# Side-chain preferences of a minibinder against a sigma-70 region 4 protein

The binder covered a helical surface of the RNA polymerase sigma-70 region 4 domain-containing protein from Lachnospiraceae bacterium KM106-2. Nonpolar side chains ran along this surface, interspersed with charged ones. The starting design was a 70-residue helical minibinder that met it with helices 1, 2 and 4.

Target sequence: MDSITKVENEKKKEFLLRYRIATRKIESLEEQRESLIRTMRSAKAVRYSDMPHGNKQSDLSDYIVKLDEMINAITNTLAVKIQLQLEIEGNIVNMEDGLECDILRKHYIELKSFEEIAEELQYTYRHIIRMHSSALEHFKINGSC

Starting binder: SDLEKAFRFADLLEKMEIEELAQIAIAIKIAQNGGGDDEEYQELMSEYSEEQREVVEDFIKILREIRENQ

Modelled complex:
């Protein structure tokens, strides 16, 4: 594999990996939302206890604003994830080789390891790795290619 | 009262799937901006129960009050 092809394949991998990055960001935002809700519930439990409290109105307003900000962040990230999926799927469907399409979809959209893909498709791991390299060479970014 | 309404909204969000969260966030944005008509808001919220819509509407009112007083 020459150096020009290697650089182009790395760019294609970076593009394909953006979907996984967006997926992980959504998972992180969901964890933050759950943590925020738990914090709000703990504050409610303290207000029903014998313990003194701080500034109640400022705390409530802060939690409400944070909830709104969190759901907007989730919405924006989900829009990016959907757009990336449509772009990636649209570019994969133009490829001629069905096995190459399957490998790219399973690895970059379904987020399966190459070991899992080899097991599912009943190929050796080495064969899947070779076909993945071939798939990257044939994959075209932006549908125009 | 506002605290109770805020917890009802948090309870609603905890039970929702990611796509439902996106729909709710868009509906809140429409209601807060005043730029969309009531038909768009009503269409987005049409899949939810009356109780769920009331919880969302209460949250919108609280959020609006907070932003108006700043």
């Amino acid at each position: 594999m020459d150096s020009i092809t290697k650089v182009e394949n790395e760019k294609k991998k970076e593009f394909l990996l953006r979907y996984r990055i967006a997926t992980r960001k959504i998972e992180s935002l969901e964890e933050q939302r759950e943590s925020l809700i738990r914090t709000m519930r703990s504050a409610k439990a303290v207000r029903y206890s014998d313990m003194p409290h701080g500034n109640k109105q400022s705390d409530l307003s802060d939690y409400i604003v944070k909830l709104d900000e969190m759901i907007n962040a989730i919405t924006n990230t989900l829009a990016v994830k959907i757009q990336l999926q449509l772009e990636i799927e649209g570019n994969i469907v133009n490829m001629e080789d069905g096995l190459e399409c399957d490998i790219l979809r399973k690895h970059y959209i379904e987020l399966k390891s190459f070991e899992e893909i080899a097991e599912e498709l009943q190929y050796t791991y080495r064969h899947i790795i070779r076909m993945h390299s071939s798939a990257l060479e044939h994959f075209k970014i932006n549908g125009s290619c | 009262s506002d605290l109770e309404k805020a917890f009802r909204f948090a309870d609603l969000l905890e039970k929702m799937e990611i796509e439902e969260l996106a729909q709710i966030a868009i509906a809140i944005k429409i209601a807060q901006n005043g730029g969309g008509d009531d038909e768009e808001y009503q269409e987005l919220m049409s899949e939810y129960s009356e109780e769920q819509r009331e919880v969302v509407e209460d949250f919108i009112k609280i959020l609006r009050e907070i932003r108006e007083n700043q």

All structures and outcomes described here were computed, not measured. Each variant was made from the running best, initially the starting design, and compared with it. Substitutions always refer to the binder.

## 1. Position 59

F to K at position 59 replaced a helix 4 ring that rested on the target's I64. The variant ranked lower and was discarded. It could not be placed reliably on the target, perhaps because a charged lysine was a poor partner for isoleucine.

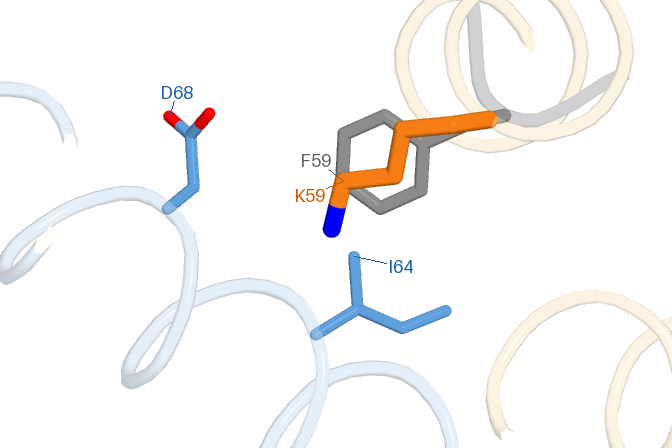
F to K at position 59 beside target I64 and D68, with the old side chain gray, the new one orange and target residues blue. These views use one predicted model apiece and draw its polar contacts as dashes; the description keeps to bonds found in a majority of the models.

## 2. Positions 7 and 62

F to L at position 7 accompanied I to L at position 62. The phenylalanine had touched target M40 and K44, and the isoleucine target I64.

The modelled interface improved, making this the running best. Both leucines kept those partners, and L7 added target R41. Nearby, binder L63 reached target I64 and binder I66 reached target V65. The helices may have seated better, though neither substitution was isolated.

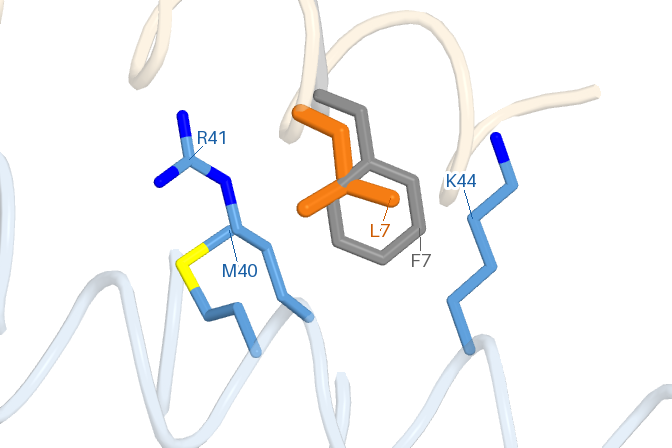
F to L at position 7, with target M40, R41 and K44.

## 3. Positions 2, 10 and 63

This variant combined D to T at position 2, A to M at position 10 and L to F at position 63. On the target, the aspartate had grazed Q57 and L60, the alanine had met I37 and M40, and the leucine I64 and D68.

It ranked far lower and was dropped. Yet T2 settled against target L60, M10 added target L67, and F63 added target V65, which binder I66 lost. These contacts did not explain the result, although crowding was possible.

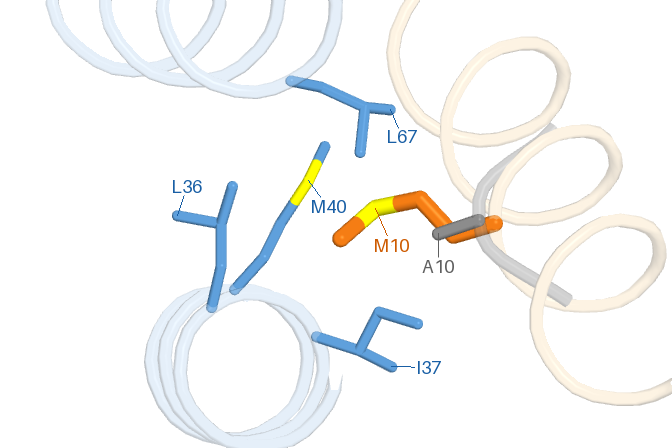
A to M at position 10, with target L36, I37, M40 and L67.

## 4. Position 3

L to F at position 3 enlarged a helix 1 residue lying against target K44, R47 and L60. The substitution was predicted to boost binding and was carried forward.

The ring kept those partners and added target M40, A43 and Y63. Binder A10 gained target L67, while binder A6 lost target I64. A broad aromatic face probably filled this largely nonpolar recess better than leucine.

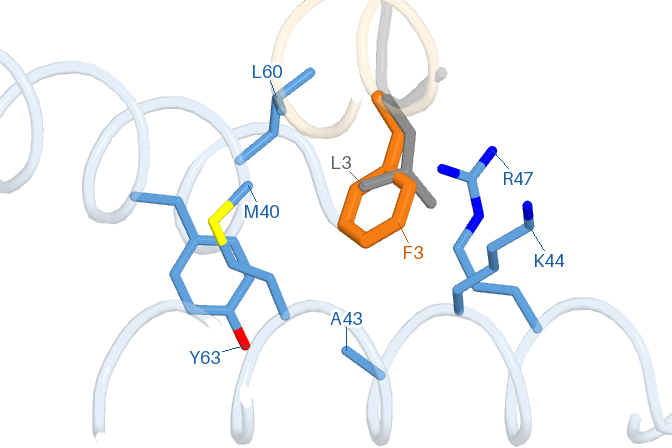
L to F at position 3, with target M40, A43, K44, R47, L60 and Y63.

## 5. Positions 25, 49 and 63

A to R at position 25 came with S to T at position 49 and L to R at position 63. The alanine had touched target I71 and the leucine target I64 and D68; the loop serine had no lasting partner.

The set was predicted to be damaging and was not kept. R25 nevertheless hydrogen-bonded to target N72, T75 and N76, R63 formed a salt bridge with target D68, and T49 stayed clear. Binder F59 lost target D68, and binder I66 lost target V65. The new bonds may not have repaid the cost of shedding water from charges beside nonpolar residues.

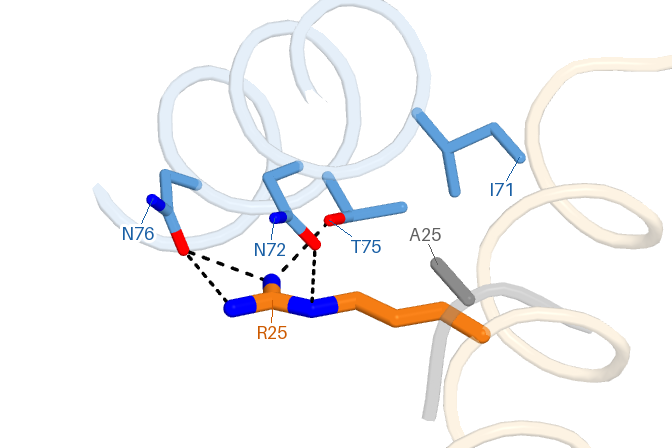
A to R at position 25, with target I71, N72, T75 and N76.

## 6. Positions 7, 22 and 59

The substitutions were L to P at position 7, A to S at position 22 and F to N at position 59. On the target, the leucine had contacted M40, the alanine T75, and the phenylalanine I64, L67 and D68.

The variant ranked much lower and was abandoned, with no dependable binding mode emerging. Proline could have disrupted helix 1, and asparagine removed nonpolar surface, but their effects could not be separated from the serine's.

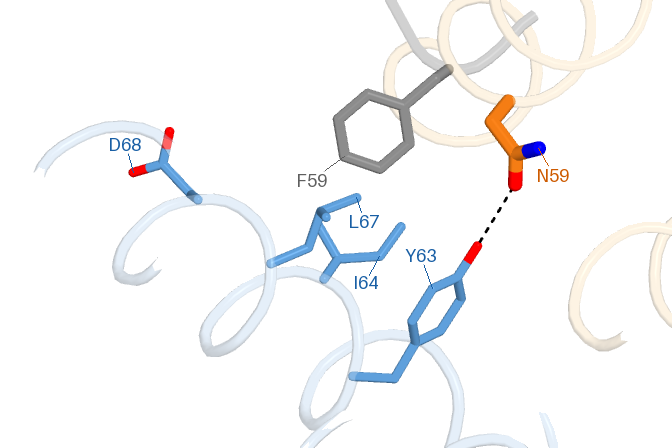
F to N at position 59, with target Y63, I64, L67 and D68.

## 7. Position 10

A to V at position 10 added bulk where alanine met target I37, M40 and L67. The modelled interface deteriorated, so alanine stayed.

Valine kept the same partners, but binder F3, L13 and F59 lost target M40, I71 and D68, respectively. As methionine here had also appeared in a lower-ranked variant, larger side chains may have propped the helices apart.

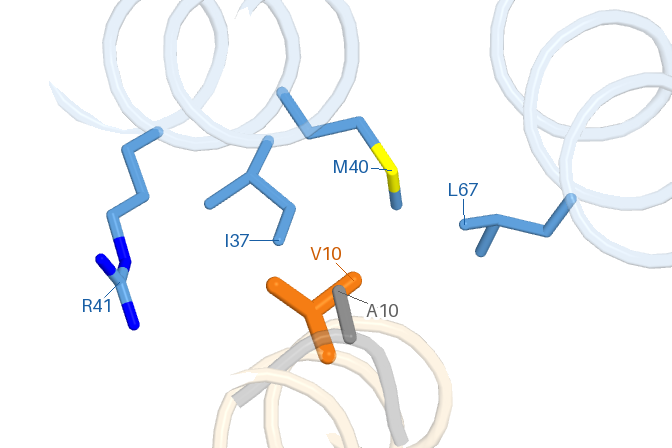
A to V at position 10, with target I37, M40, R41 and L67.

## 8. Positions 6, 16 and 66

A to L at position 6 joined M to L at position 16 and I to V at position 66. The alanine had only brushed target M40, L60, I64 and L67. The loop methionine lacked steady contacts, and the isoleucine lay on target S61, I64 and V65.

The combination was predicted to be advantageous and became the running best. L6 packed against target M40, L60 and I64, L16 remained uninvolved, and V66 gave up target V65. Binder L13 gained target L67 and binder A25 target T75, while binder F3 and A10 shed some contacts. Filling a gap at position 6 was a plausible explanation, though it was not tested alone.

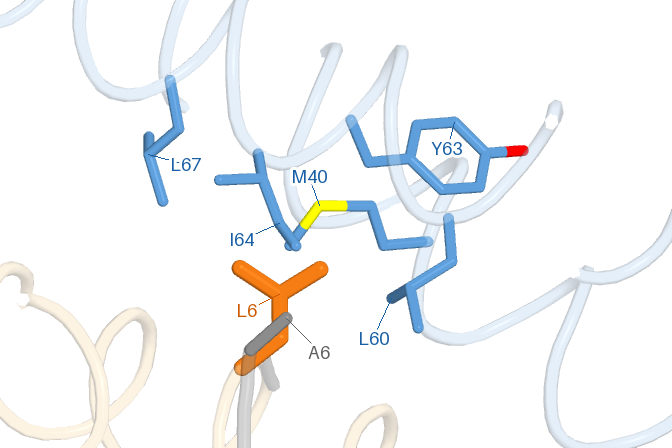
A to L at position 6, with target M40, L60, Y63, I64 and L67.

## 9. Position 13

L to Y at position 13 altered a residue resting on target L67. It was predicted to diminish binding sharply, and leucine was retained.

Tyrosine added target R33 and I71, but binder L21 lost target I71 and I74, and binder A22 lost target T75. The larger ring apparently made its contacts at the expense of helix 2.

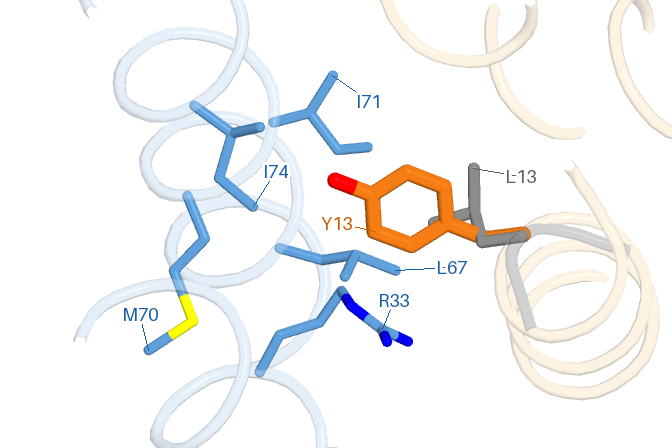
L to Y at position 13, with target R33, L67, M70, I71 and I74.

## 10. Position 29

K to G at position 29 removed a side chain that touched target N72. The change was predicted to be tolerated, with about the same rank, and the running best stood. Glycine had no steady partner, suggesting that the lysine's contact contributed little.

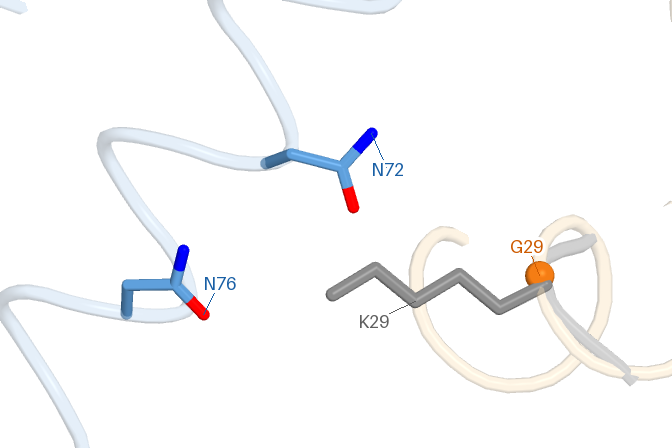
K to G at position 29, with target N72 and N76.

## 11. Positions 4, 6 and 22

E to R at position 4 was paired with L to A at position 6 and A to K at position 22. The glutamate had skimmed target K44, the leucine had packed against target M40, L60 and I64, and the alanine against target T75.

This variant ranked lower and was set aside. R4 only grazed target D50, K22 kept target T75, and A6 made just glancing contacts. Binder F9 and L13 lost target L67, which binder F59 gained, and binder I18 lost target I74. Reopening the gap at position 6 may have contributed.

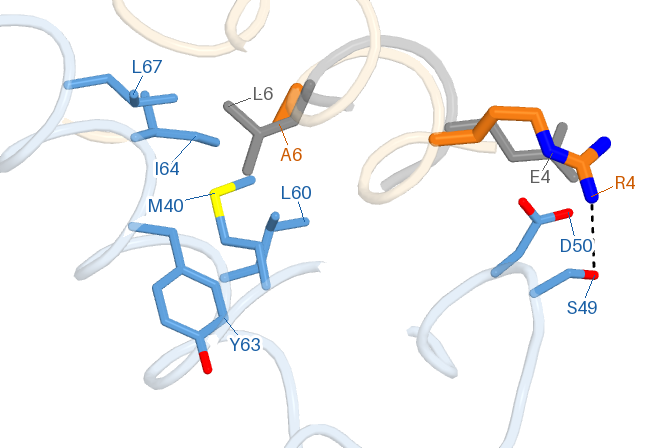
L to A at position 6 and E to R at position 4, with target residues including M40, D50, L60 and I64.

## 12. Positions 9 and 25

F to Y at position 9 and A to E at position 25 changed residues that shared target I71. The phenylalanine also touched target L67, and the alanine target T75.

The pair was predicted to diminish binding and was not adopted. Y9 lost target I71, while E25 hydrogen-bonded to target N72 but approached the like-charged target D68. Binder L21 lost target I71 and I74, and binder K29 target N72. Repulsion was possible, but arginine at position 25 had also featured in a lower-ranked variant, so bulk or the tyrosine might have mattered instead.

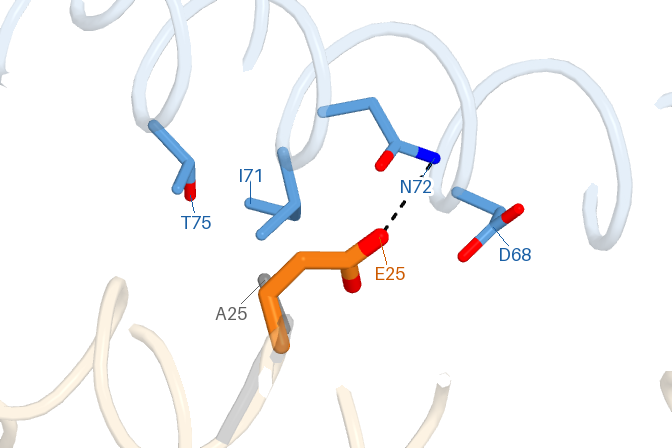
A to E at position 25, with target D68, I71, N72 and T75.

## 13. Positions 1, 6 and 59

The variant carried S to G at position 1, L to D at position 6 and F to L at position 59. The serine had no regular partner, the leucine met target M40, L60 and I64, and the phenylalanine target I64 and D68.

It ranked far lower and was discarded, its placement on the target uncertain. A carboxylate in a nonpolar hollow was a likely liability, though losing the ring at position 59 could also have counted.

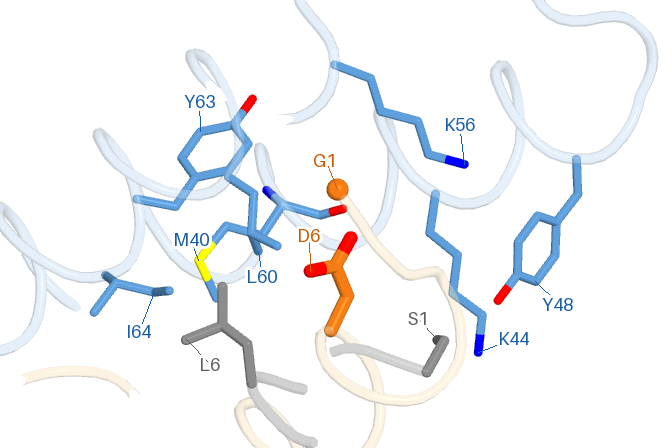
L to D at position 6 and S to G at position 1, overlaid on the earlier pose, with target residues including M40, L60 and I64.

## 14. Positions 18, 21 and 25

Helix 2 received I to G at position 18, L to I at position 21 and A to R at position 25. On the target, the old residues had covered I74 and L78, I71 and I74, and I71 and T75, respectively.

The modelled interface deteriorated greatly, leaving the running best in place. G18 merely brushed target E30 and L78, and I21 kept only target I71. R25 formed a salt bridge with target D68, which evidently did not offset the combined changes, including the uncovering of target I74.

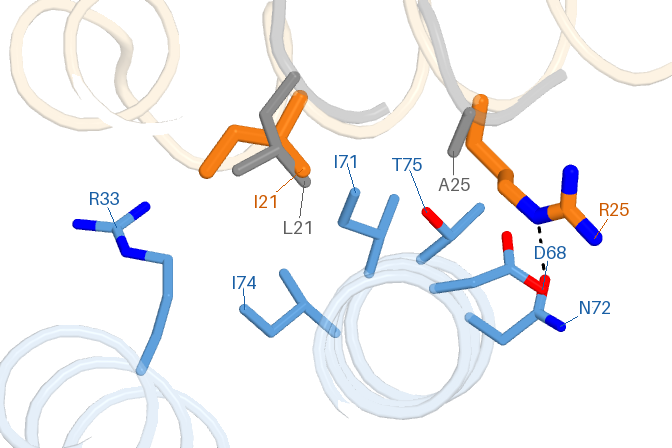
A to R at position 25 and L to I at position 21, with target R33, D68, I71, N72, I74 and T75.

## 15. Positions 9 and 14

F to M at position 9 accompanied E to W at position 14. The phenylalanine had contacted target L67 and I71; the glutamate had lain on target I37 and formed a salt bridge with target R41.

These substitutions were predicted to be severely damaging and were dropped. W14 touched target E34 and I37 without the bridge, and both M9 and binder A25 lost target I71. Binder L13 gained a backbone hydrogen bond to target R33. Either the missing charge pair or the thinner packing could have been responsible.

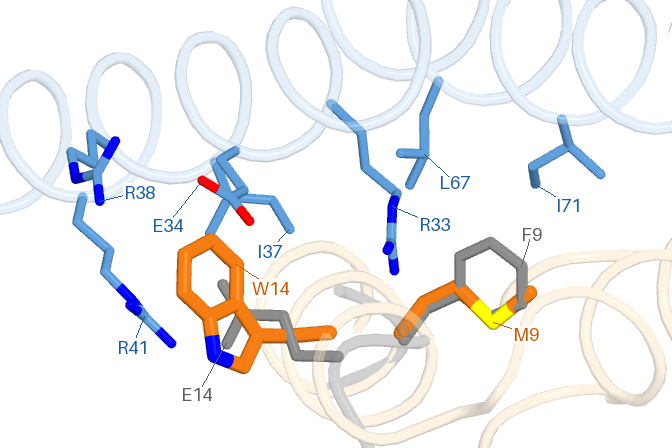
E to W at position 14 and F to M at position 9, with target residues including E34, I37, R41, L67 and I71.

## 16. Positions 7 and 29

L to M at position 7 and K to Q at position 29 replaced a leucine touching target M40 and K44 and a lysine touching target N72.

The rank was essentially unchanged, and neither was carried forward. M7 met target M40 and R41, Q29 hydrogen-bonded to target N72, and binder L21 gained target R33. Methionine probably served much as leucine had, while position 29 again seemed permissive.

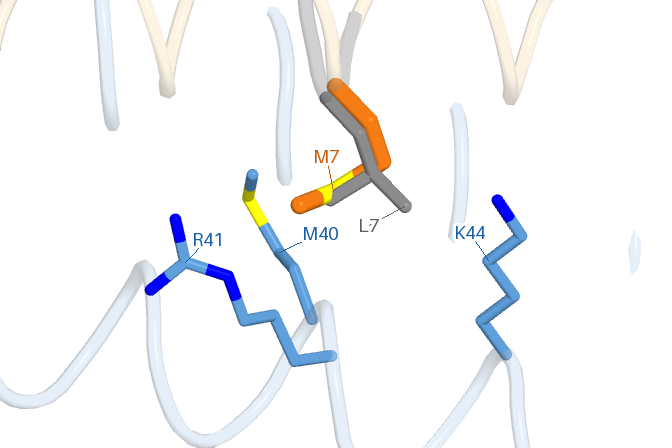
L to M at position 7, with target M40, R41 and K44.

## 17. Positions 3 and 7

F to L at position 3 came with L to E at position 7. Both old residues had touched target M40 and K44, and the phenylalanine also target L60 and Y63.

The variant ranked lower and was not kept. L3 retained only target K44, with which E7 formed a salt bridge, so both left target M40. Binder F9 also lost target I71. The charge pair seemingly could not replace the packing, consistent with the earlier preference for phenylalanine at position 3.

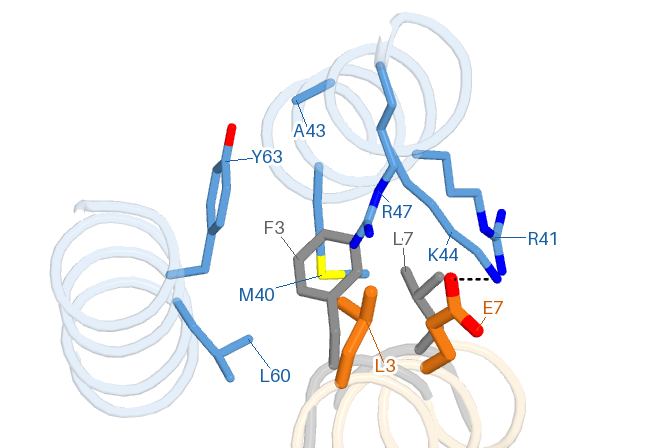
F to L at position 3 and L to E at position 7, with target residues including M40, K44, L60 and Y63.

## What the predictions favored

The best design overall was variant 8, which ranked far above the start and had a confidently predicted interface. It carried F3, L6, L7, L16, L62 and V66 as its substitutions.

Final binder: SDFEKLLRFADLLEKLEIEELAQIAIAIKIAQNGGGDDEEYQELMSEYSEEQREVVEDFIKLLREVRENQ

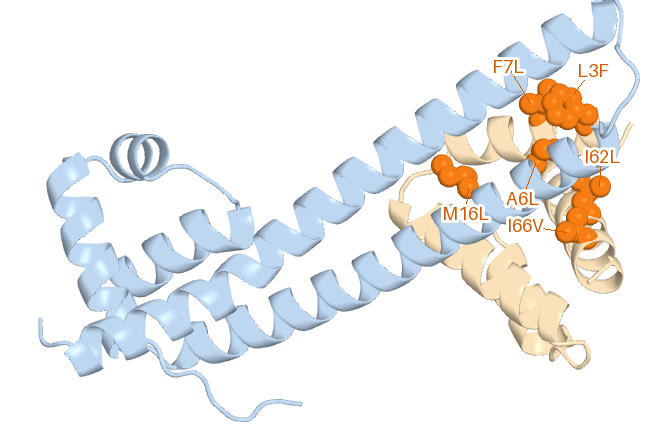
The final complex, with the target pale blue, the binder pale orange and side chains differing from the start as orange spheres.

The predictions favored nonpolar side chains sized to their sites. On helix 1, these were phenylalanine at position 3 against target M40, L60 and Y63, leucine at position 6 against target M40, L60 and I64, and leucine or methionine at position 7. Binder F9 and L13 covered target L67, and position 10 did best as alanine.

On helix 2, binder I18, L21, A22 and A25 covered the target strip of I71, I74, T75 and L78. On helix 4, binder F59, L62, L63 and V66 surrounded target I64. Salt bridges joined binder D11 and E14 to target R41, and binder R67 to target D68, although none was tested alone. Position 29 was flexible.

Many of these preferences rested on combined substitutions. The clearest things to avoid were extra bulk at positions 10 and 13 and lysine at position 59. More tentatively, the predictions disfavored charges at positions 6, 7 and 25, helix-breaking residues in the contact helices, and new polar bonds gained at the cost of nonpolar packing.